The binder covers a patch of L-dopachrome isomerase from Acari (mites and ticks) where two stretches of chain meet: a proline, serine and tyrosine near the start of a short helix, and the aromatic, acidic and aliphatic residues at the end of the sequence.

Target sequence: MPVFVVNTNVKDVPKDFKQLATEAVAKSLGKPVSYVAVQVNAGQNLSFGGTDEPAALCDLTSIGALSVESNKKHSKALMNLLEKQLGVSSQRVYISFHNLNKADIGFSGTTFDDLM

Starting design, a helical minibinder of 94 residues: GPLEFSEEALEKFIETVKEASGEDLSREFYEKAFRIMLDYAKNNPERGLTVEQVIEKARLIFLIRKDHIRNLKKKGVPLEDIEKEAIDDLKKVV

Modelled complex:
């Protein structure tokens, strides 16, 4: 269960973006690709620093693999993905990191506490 | 406790994981996976896991993996490689 959500004012998102993002998240967190979910909300009405140039507001949720040091690594990897694929500068991206307990994530009528 | 490897527990593990993953994998894979799961439970005794809870955890792990296994088979990935990846990924999450 990592979940990566991207909200961007960029309208045209590459067809393979969800696959590329899945691979980048899995690699950066050291988690299997089969655990990763990605959502992209394109063409959103948002601004960054009071301007409408390309930007993204993101969330990365995980059970572990998030820390002061690892989040710097994740930030670099995911912002590189966003720049290459969406044309969004790393200076116009916020990523919110959410480190959750396994009891706080539901799946299959139970929680990840039963899984992990 | 009943965290010991037994043929009865292995057969229950196999039945459960086969149903969850939607695929029939090799017996060698199931034995290796079950031993990894039992070792996890033994190394975390504060969790108080029974063998039934270990099998239930395995069910959920392979339920998540179900679509991925199906996709790999559709792409023609050999069974041996599917099993190797599944073992490597299991070690990342236990």

All structures here are generated by a model, and every effect on binding is predicted from them rather than measured. Each mutant changes the working design, the best binder so far.

## Positions 61 and 65

What does I61D+R65I do? It is predicted to weaken binding. In the binder's third helix, I61 rests against target L115 and R65 grazes target S34. The mutant has no reliable pose, perhaps because aspartate puts a charge beside the leucine.

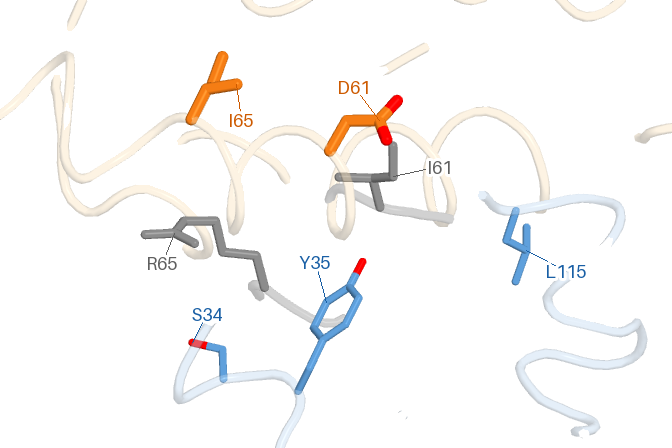
I61D+R65I near target S34, Y35 and L115, with old side chains gray, new ones orange and target residues blue. Dashes in these pictures mark polar contacts in a single prediction; the description keeps to bonds found in a majority of the models.

## Positions 47, 57 and 93

How does R47W+K57V+V93N fare? Predicted binding is weaker, with no dependable pose. Binder R47, in a loop, and K57, in helix 3, hydrogen-bond to the target's terminal backbone, while V93 in helix 4 lies against target P32 and Y35. Valine cannot make lysine's bonds, but any of the changes could be responsible.

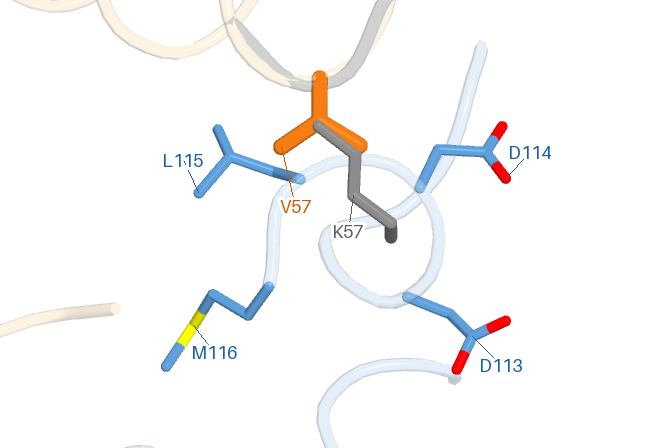
K57V, laid onto the earlier pose, near target D113 to M116.

## Positions 40, 61 and 65

What comes of Y40F+I61H+R65Q? The modelled interaction gets stronger, and this becomes the working design. Binder H61 trades contact with target L115 for packing and a hydrogen bond with target Y35. Binder Q65 bonds to target S34, while F40 in helix 2 makes no steady contact. The new polar pairings plausibly outweigh small losses at binder R47 and K57.

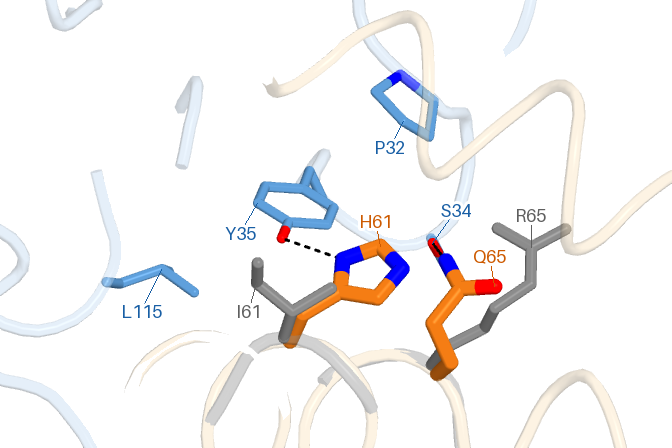
I61H+R65Q beside target P32, S34, Y35 and L115.

## Exchanging basic residues

What about R47K+K57R? Predicted binding is about the same, so the swap is dropped. Binder K47 loses the hydrogen bond to target M116's backbone, while R57 bonds to the backbone of target D113 and L115 and adds packing on D114. Gains and losses may cancel.

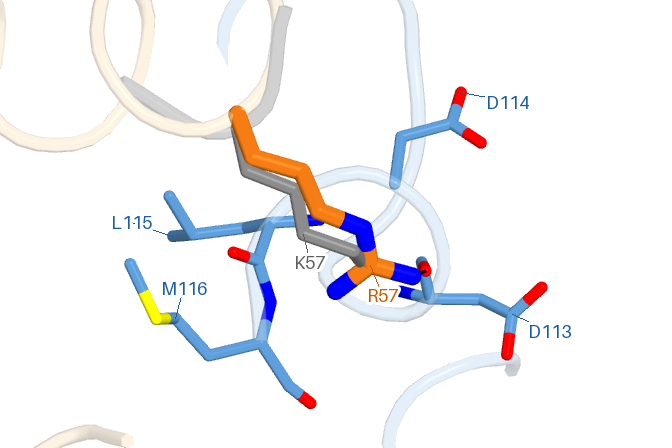
K57R beside target D113 to M116.

## Positions 63 and 89

Does L63I+D89S matter? It is predicted to weaken binding. Binder I63 still touches target F107, and S89 in helix 4 still touches target P32. Binder I64, however, loses target F112, so the reshaped neighbour may disturb hydrophobic packing.

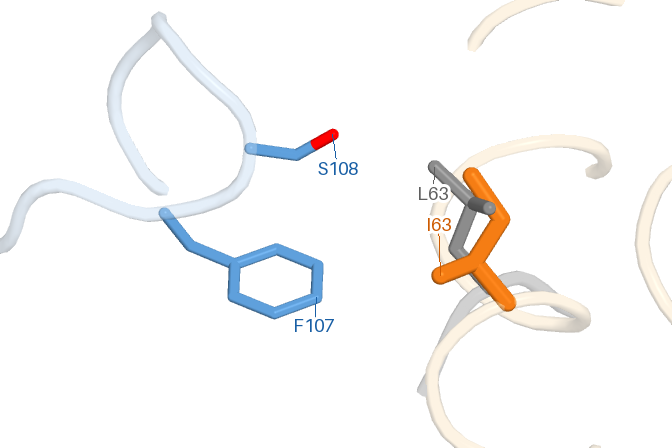
L63I beside target F107 and S108.

## Positions 47 and 60

What happens with R47H+L60E? Predicted binding is far weaker, and no convincing pose emerges. Binder L60 nestles among target F107, T110, D114 and L115. Glutamate would bring negative charge into oily surroundings next to an aspartate, and histidine lacks arginine's reach.

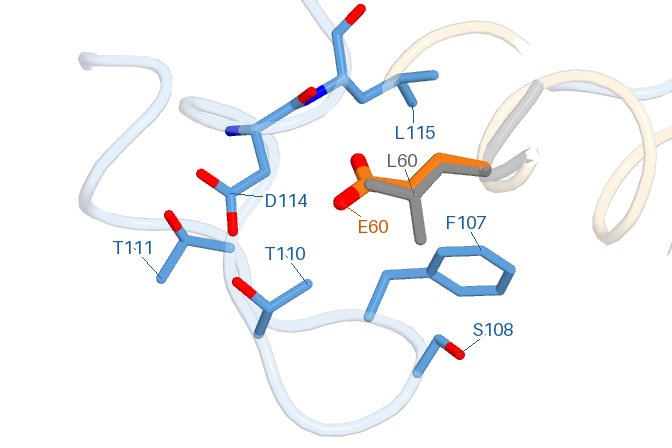
L60E, laid onto the earlier pose, near target F107, T110, D114 and L115.

## Positions 60 and 89

And L60T+D89M? The modelled interaction gets far weaker, without a trustworthy pose. Threonine is probably too short and polar to replace leucine against target F107 and L115, though the methionine near target P32 may contribute.

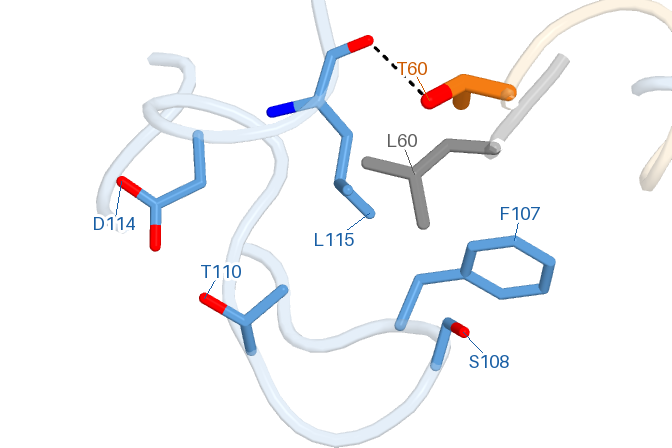
L60T near target F107, T110, D114 and L115.

## Lysine and glutamine

What is the effect of R47K+K57Q? Predicted binding holds roughly steady, and the working design stays. Both binder positions lose their hydrogen bonds to the target's backbone, while Q57 keeps touching target L115. The contacts do not explain why this costs so little.

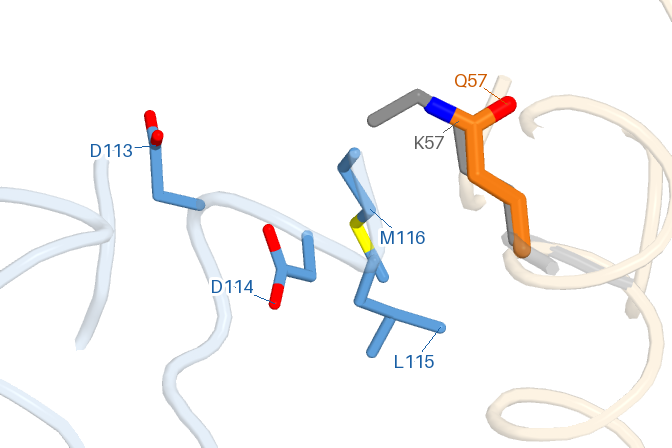
K57Q beside target D113 to M116.

## Positions 63 and 64

How does L63Q+I64S turn out? Predicted binding is far weaker, and the pose is uncertain. Binder L63 covers target F107, and I64 sits amid target S34, Y35, F107, F112 and L115. Polar replacements likely leave those aromatic rings without a hydrophobic partner.

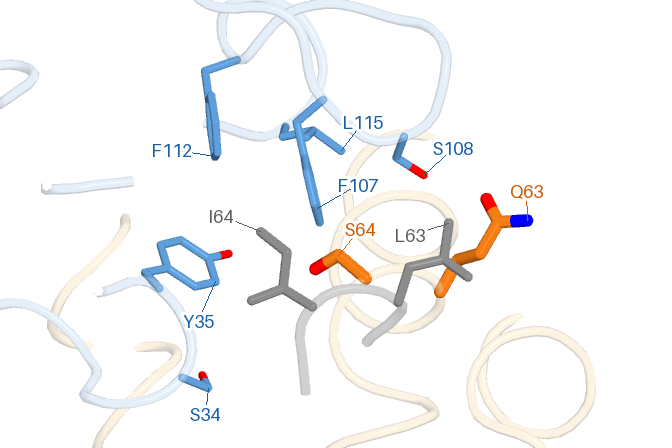
L63Q+I64S near target Y35, F107, F112 and L115.

## Serine and arginine

What follows from R47S+K57R? The modelled interaction gets weaker. Binder S47 has no lasting contact, and R57 bonds to target D113's backbone but approaches the like-charged target K102. Only position 47 differs from the neutral R47K+K57R, suggesting that a long, basic side chain helps there.

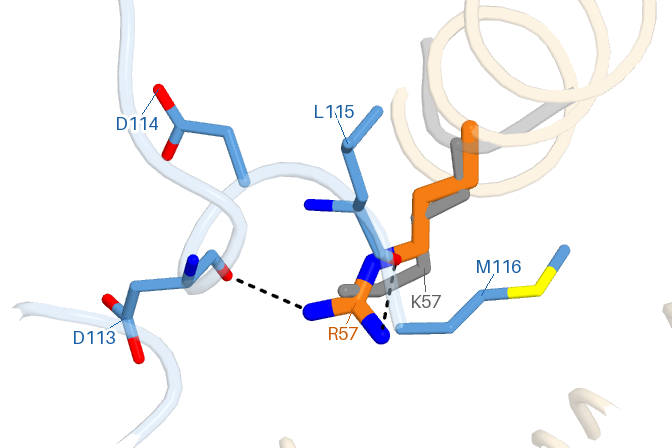
K57R near target D113, D114, L115 and M116.

## Positions 47 and 64

What does R47Y+I64L bring? It is predicted to weaken binding. Binder Y47 loses the bond to target M116 and merely brushes target K102. Binder L64 keeps the target's aromatic rings but loses S34 and L115, so shape may matter as well as hydrophobicity.

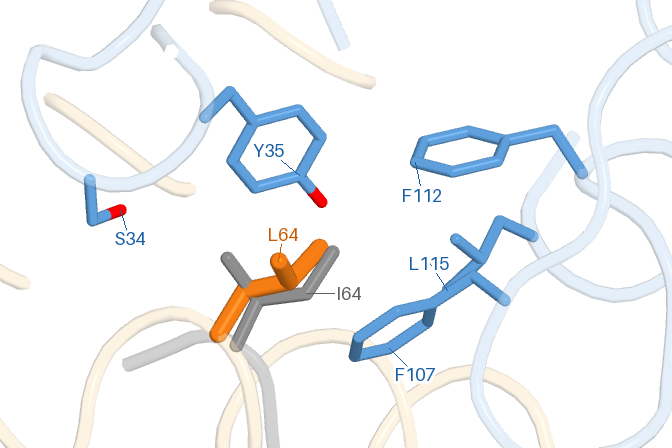
I64L among target S34, Y35, F107, F112 and L115.

## Positions 64 and 65

Where does I64T+Q65Y lead? Predicted binding is far weaker, with no credible pose. Threonine branches like isoleucine but offers the target's rings less nonpolar surface, and bulky tyrosine may be unable to reproduce glutamine's bond to target S34.

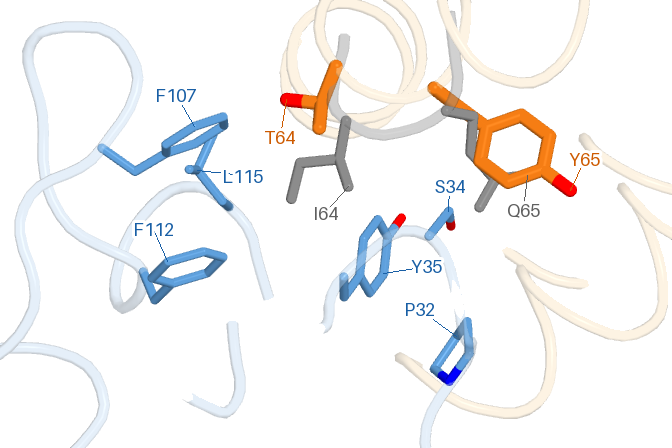
I64T+Q65Y near target S34, Y35, F107 and F112.

## Positions 47, 71 and 92

What about R47K+N71K+K92M? The modelled interaction is essentially unchanged, so nothing is kept. Binder M92 in helix 4 touches target K31 as well as P32, possibly offsetting K47's lost bond to target M116. Binder position 71 has no steady contact before or after.

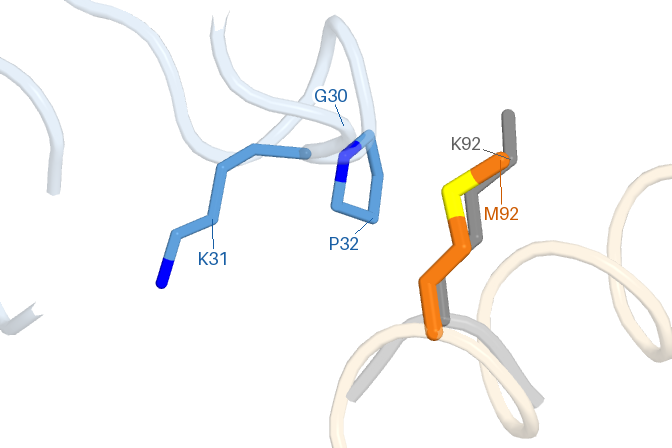
K92M beside target G30, K31 and P32.

## Positions 33 and 57

How does A33V+K57R fare? Predicted binding is far stronger, making this the working design. Binder R57 bonds to the backbone of target D113 and M116. Binder R47 gains a salt bridge and a backbone bond with target D113, and H61 bonds to target L115's backbone.

Earlier K57R mutants lacked R47, so the arginines may work together. Yet binder V33, in helix 2 and without steady target contact, could help by adjusting the fold.

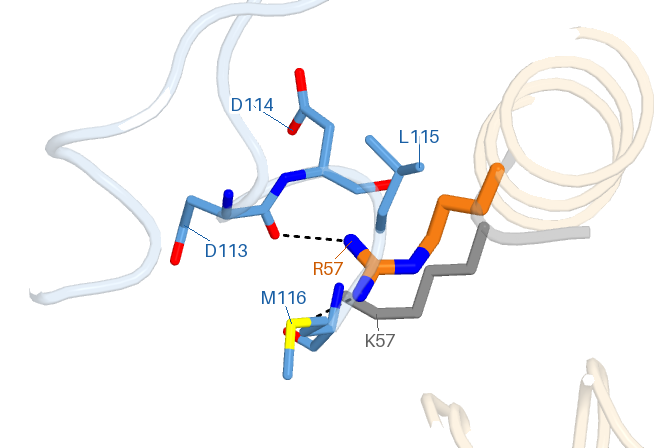
K57R against target D113 to M116.

## Positions 47, 64 and 68

What comes of R47H+I64R+H68T? The modelled interaction gets far weaker, and no reliable pose is found. The changes remove the arginine that pairs with target D113, put charge amid target Y35, F107 and F112, and shrink the helix 3 residue covering target V33 and S34. Each could hurt.

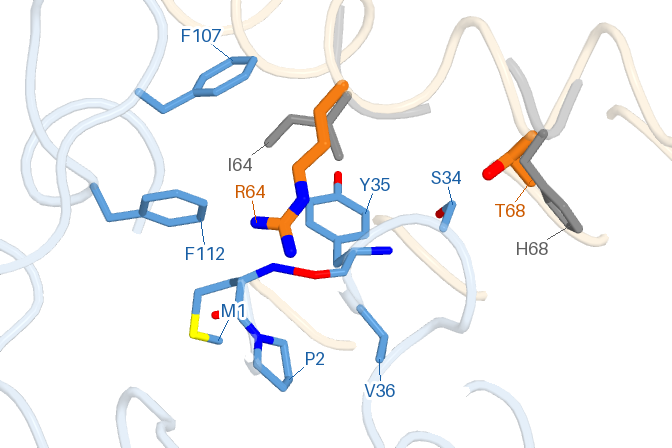
I64R+H68T, laid onto the earlier pose, near target S34, Y35, F107 and F112.

## Positions 57 and 93

What does R57Q+V93A do? It is predicted to weaken binding greatly, leaving the pose in doubt. Alanine offers less surface to target P32 and Y35, and glutamine may miss arginine's backbone bonds. Binder Q57 was tolerated earlier, so either V93 matters or the improved interface depends more on R57.

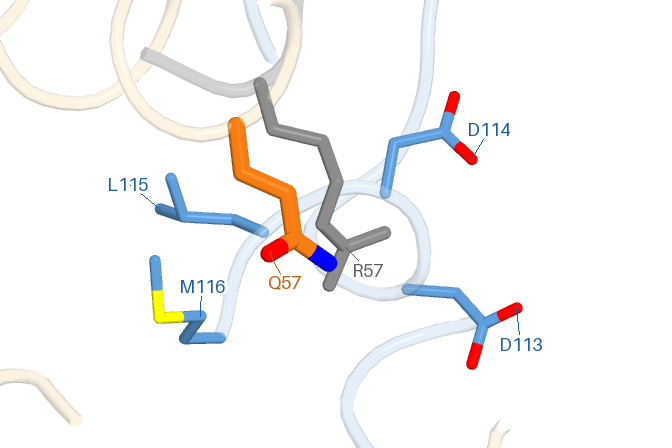
R57Q near target D113 to M116.

## Positions 89 and 92

And D89S+K92M? Predicted binding is stronger, and both changes are kept. Binder S89 stays on target P32, M92 extends to target K31, and V93 gains target M116. Uncharged methionine may suit the lysine's neighbourhood better. Each change appeared earlier in a mutant that brought no gain, so context seems important.

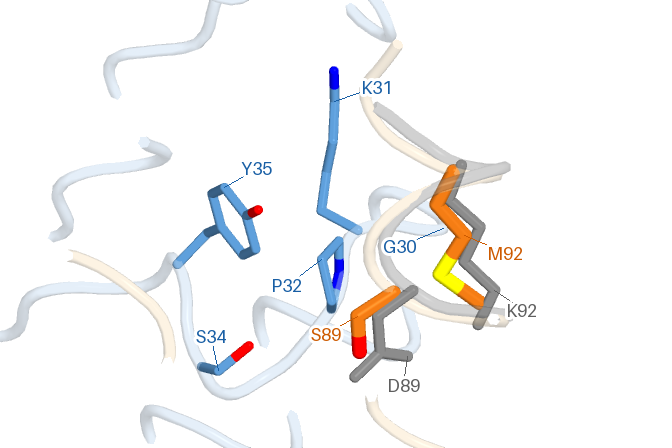
D89S+K92M beside target K31, P32 and Y35.

## What the target wants

The best design carries A33V+Y40F+K57R+I61H+R65Q+D89S+K92M, and its predicted binding is far stronger than at the start, with a confidently modelled interface.

Its sequence: GPLEFSEEALEKFIETVKEASGEDLSREFYEKVFRIMLDFAKNNPERGLTVEQVIERARLHFLIQKDHIRNLKKKGVPLEDIEKEAIDSLKMVV

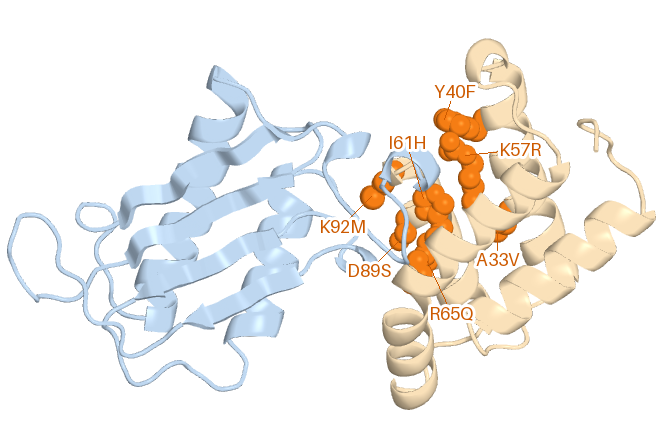
The whole complex, target pale blue and binder pale orange, with side chains that differ from the start as orange spheres.

The predictions favor a hydrophobic centre, with binder L60, L63 and I64 covering target Y35, F107, F112 and L115. Beside it, they favor arginines at binder 47 and 57 to hold the backbone around target D113, with R47 also pairing with its charge. Binder H61 and Q65 supply hydrogen bonds, both to target Y35 in the final model, and H68 covers target V33 and S34. Uncharged S89, M92 and V93 on the binder suit the surface around target P32.

The predictions argue against polar or charged residues in the hydrophobic centre, and mutants with even conservative swaps at binder 63 or 64 fared worse. So did those that replaced R47 with anything but lysine or gave up V93. Because every mutant combines changes, these preferences for individual positions remain inferences.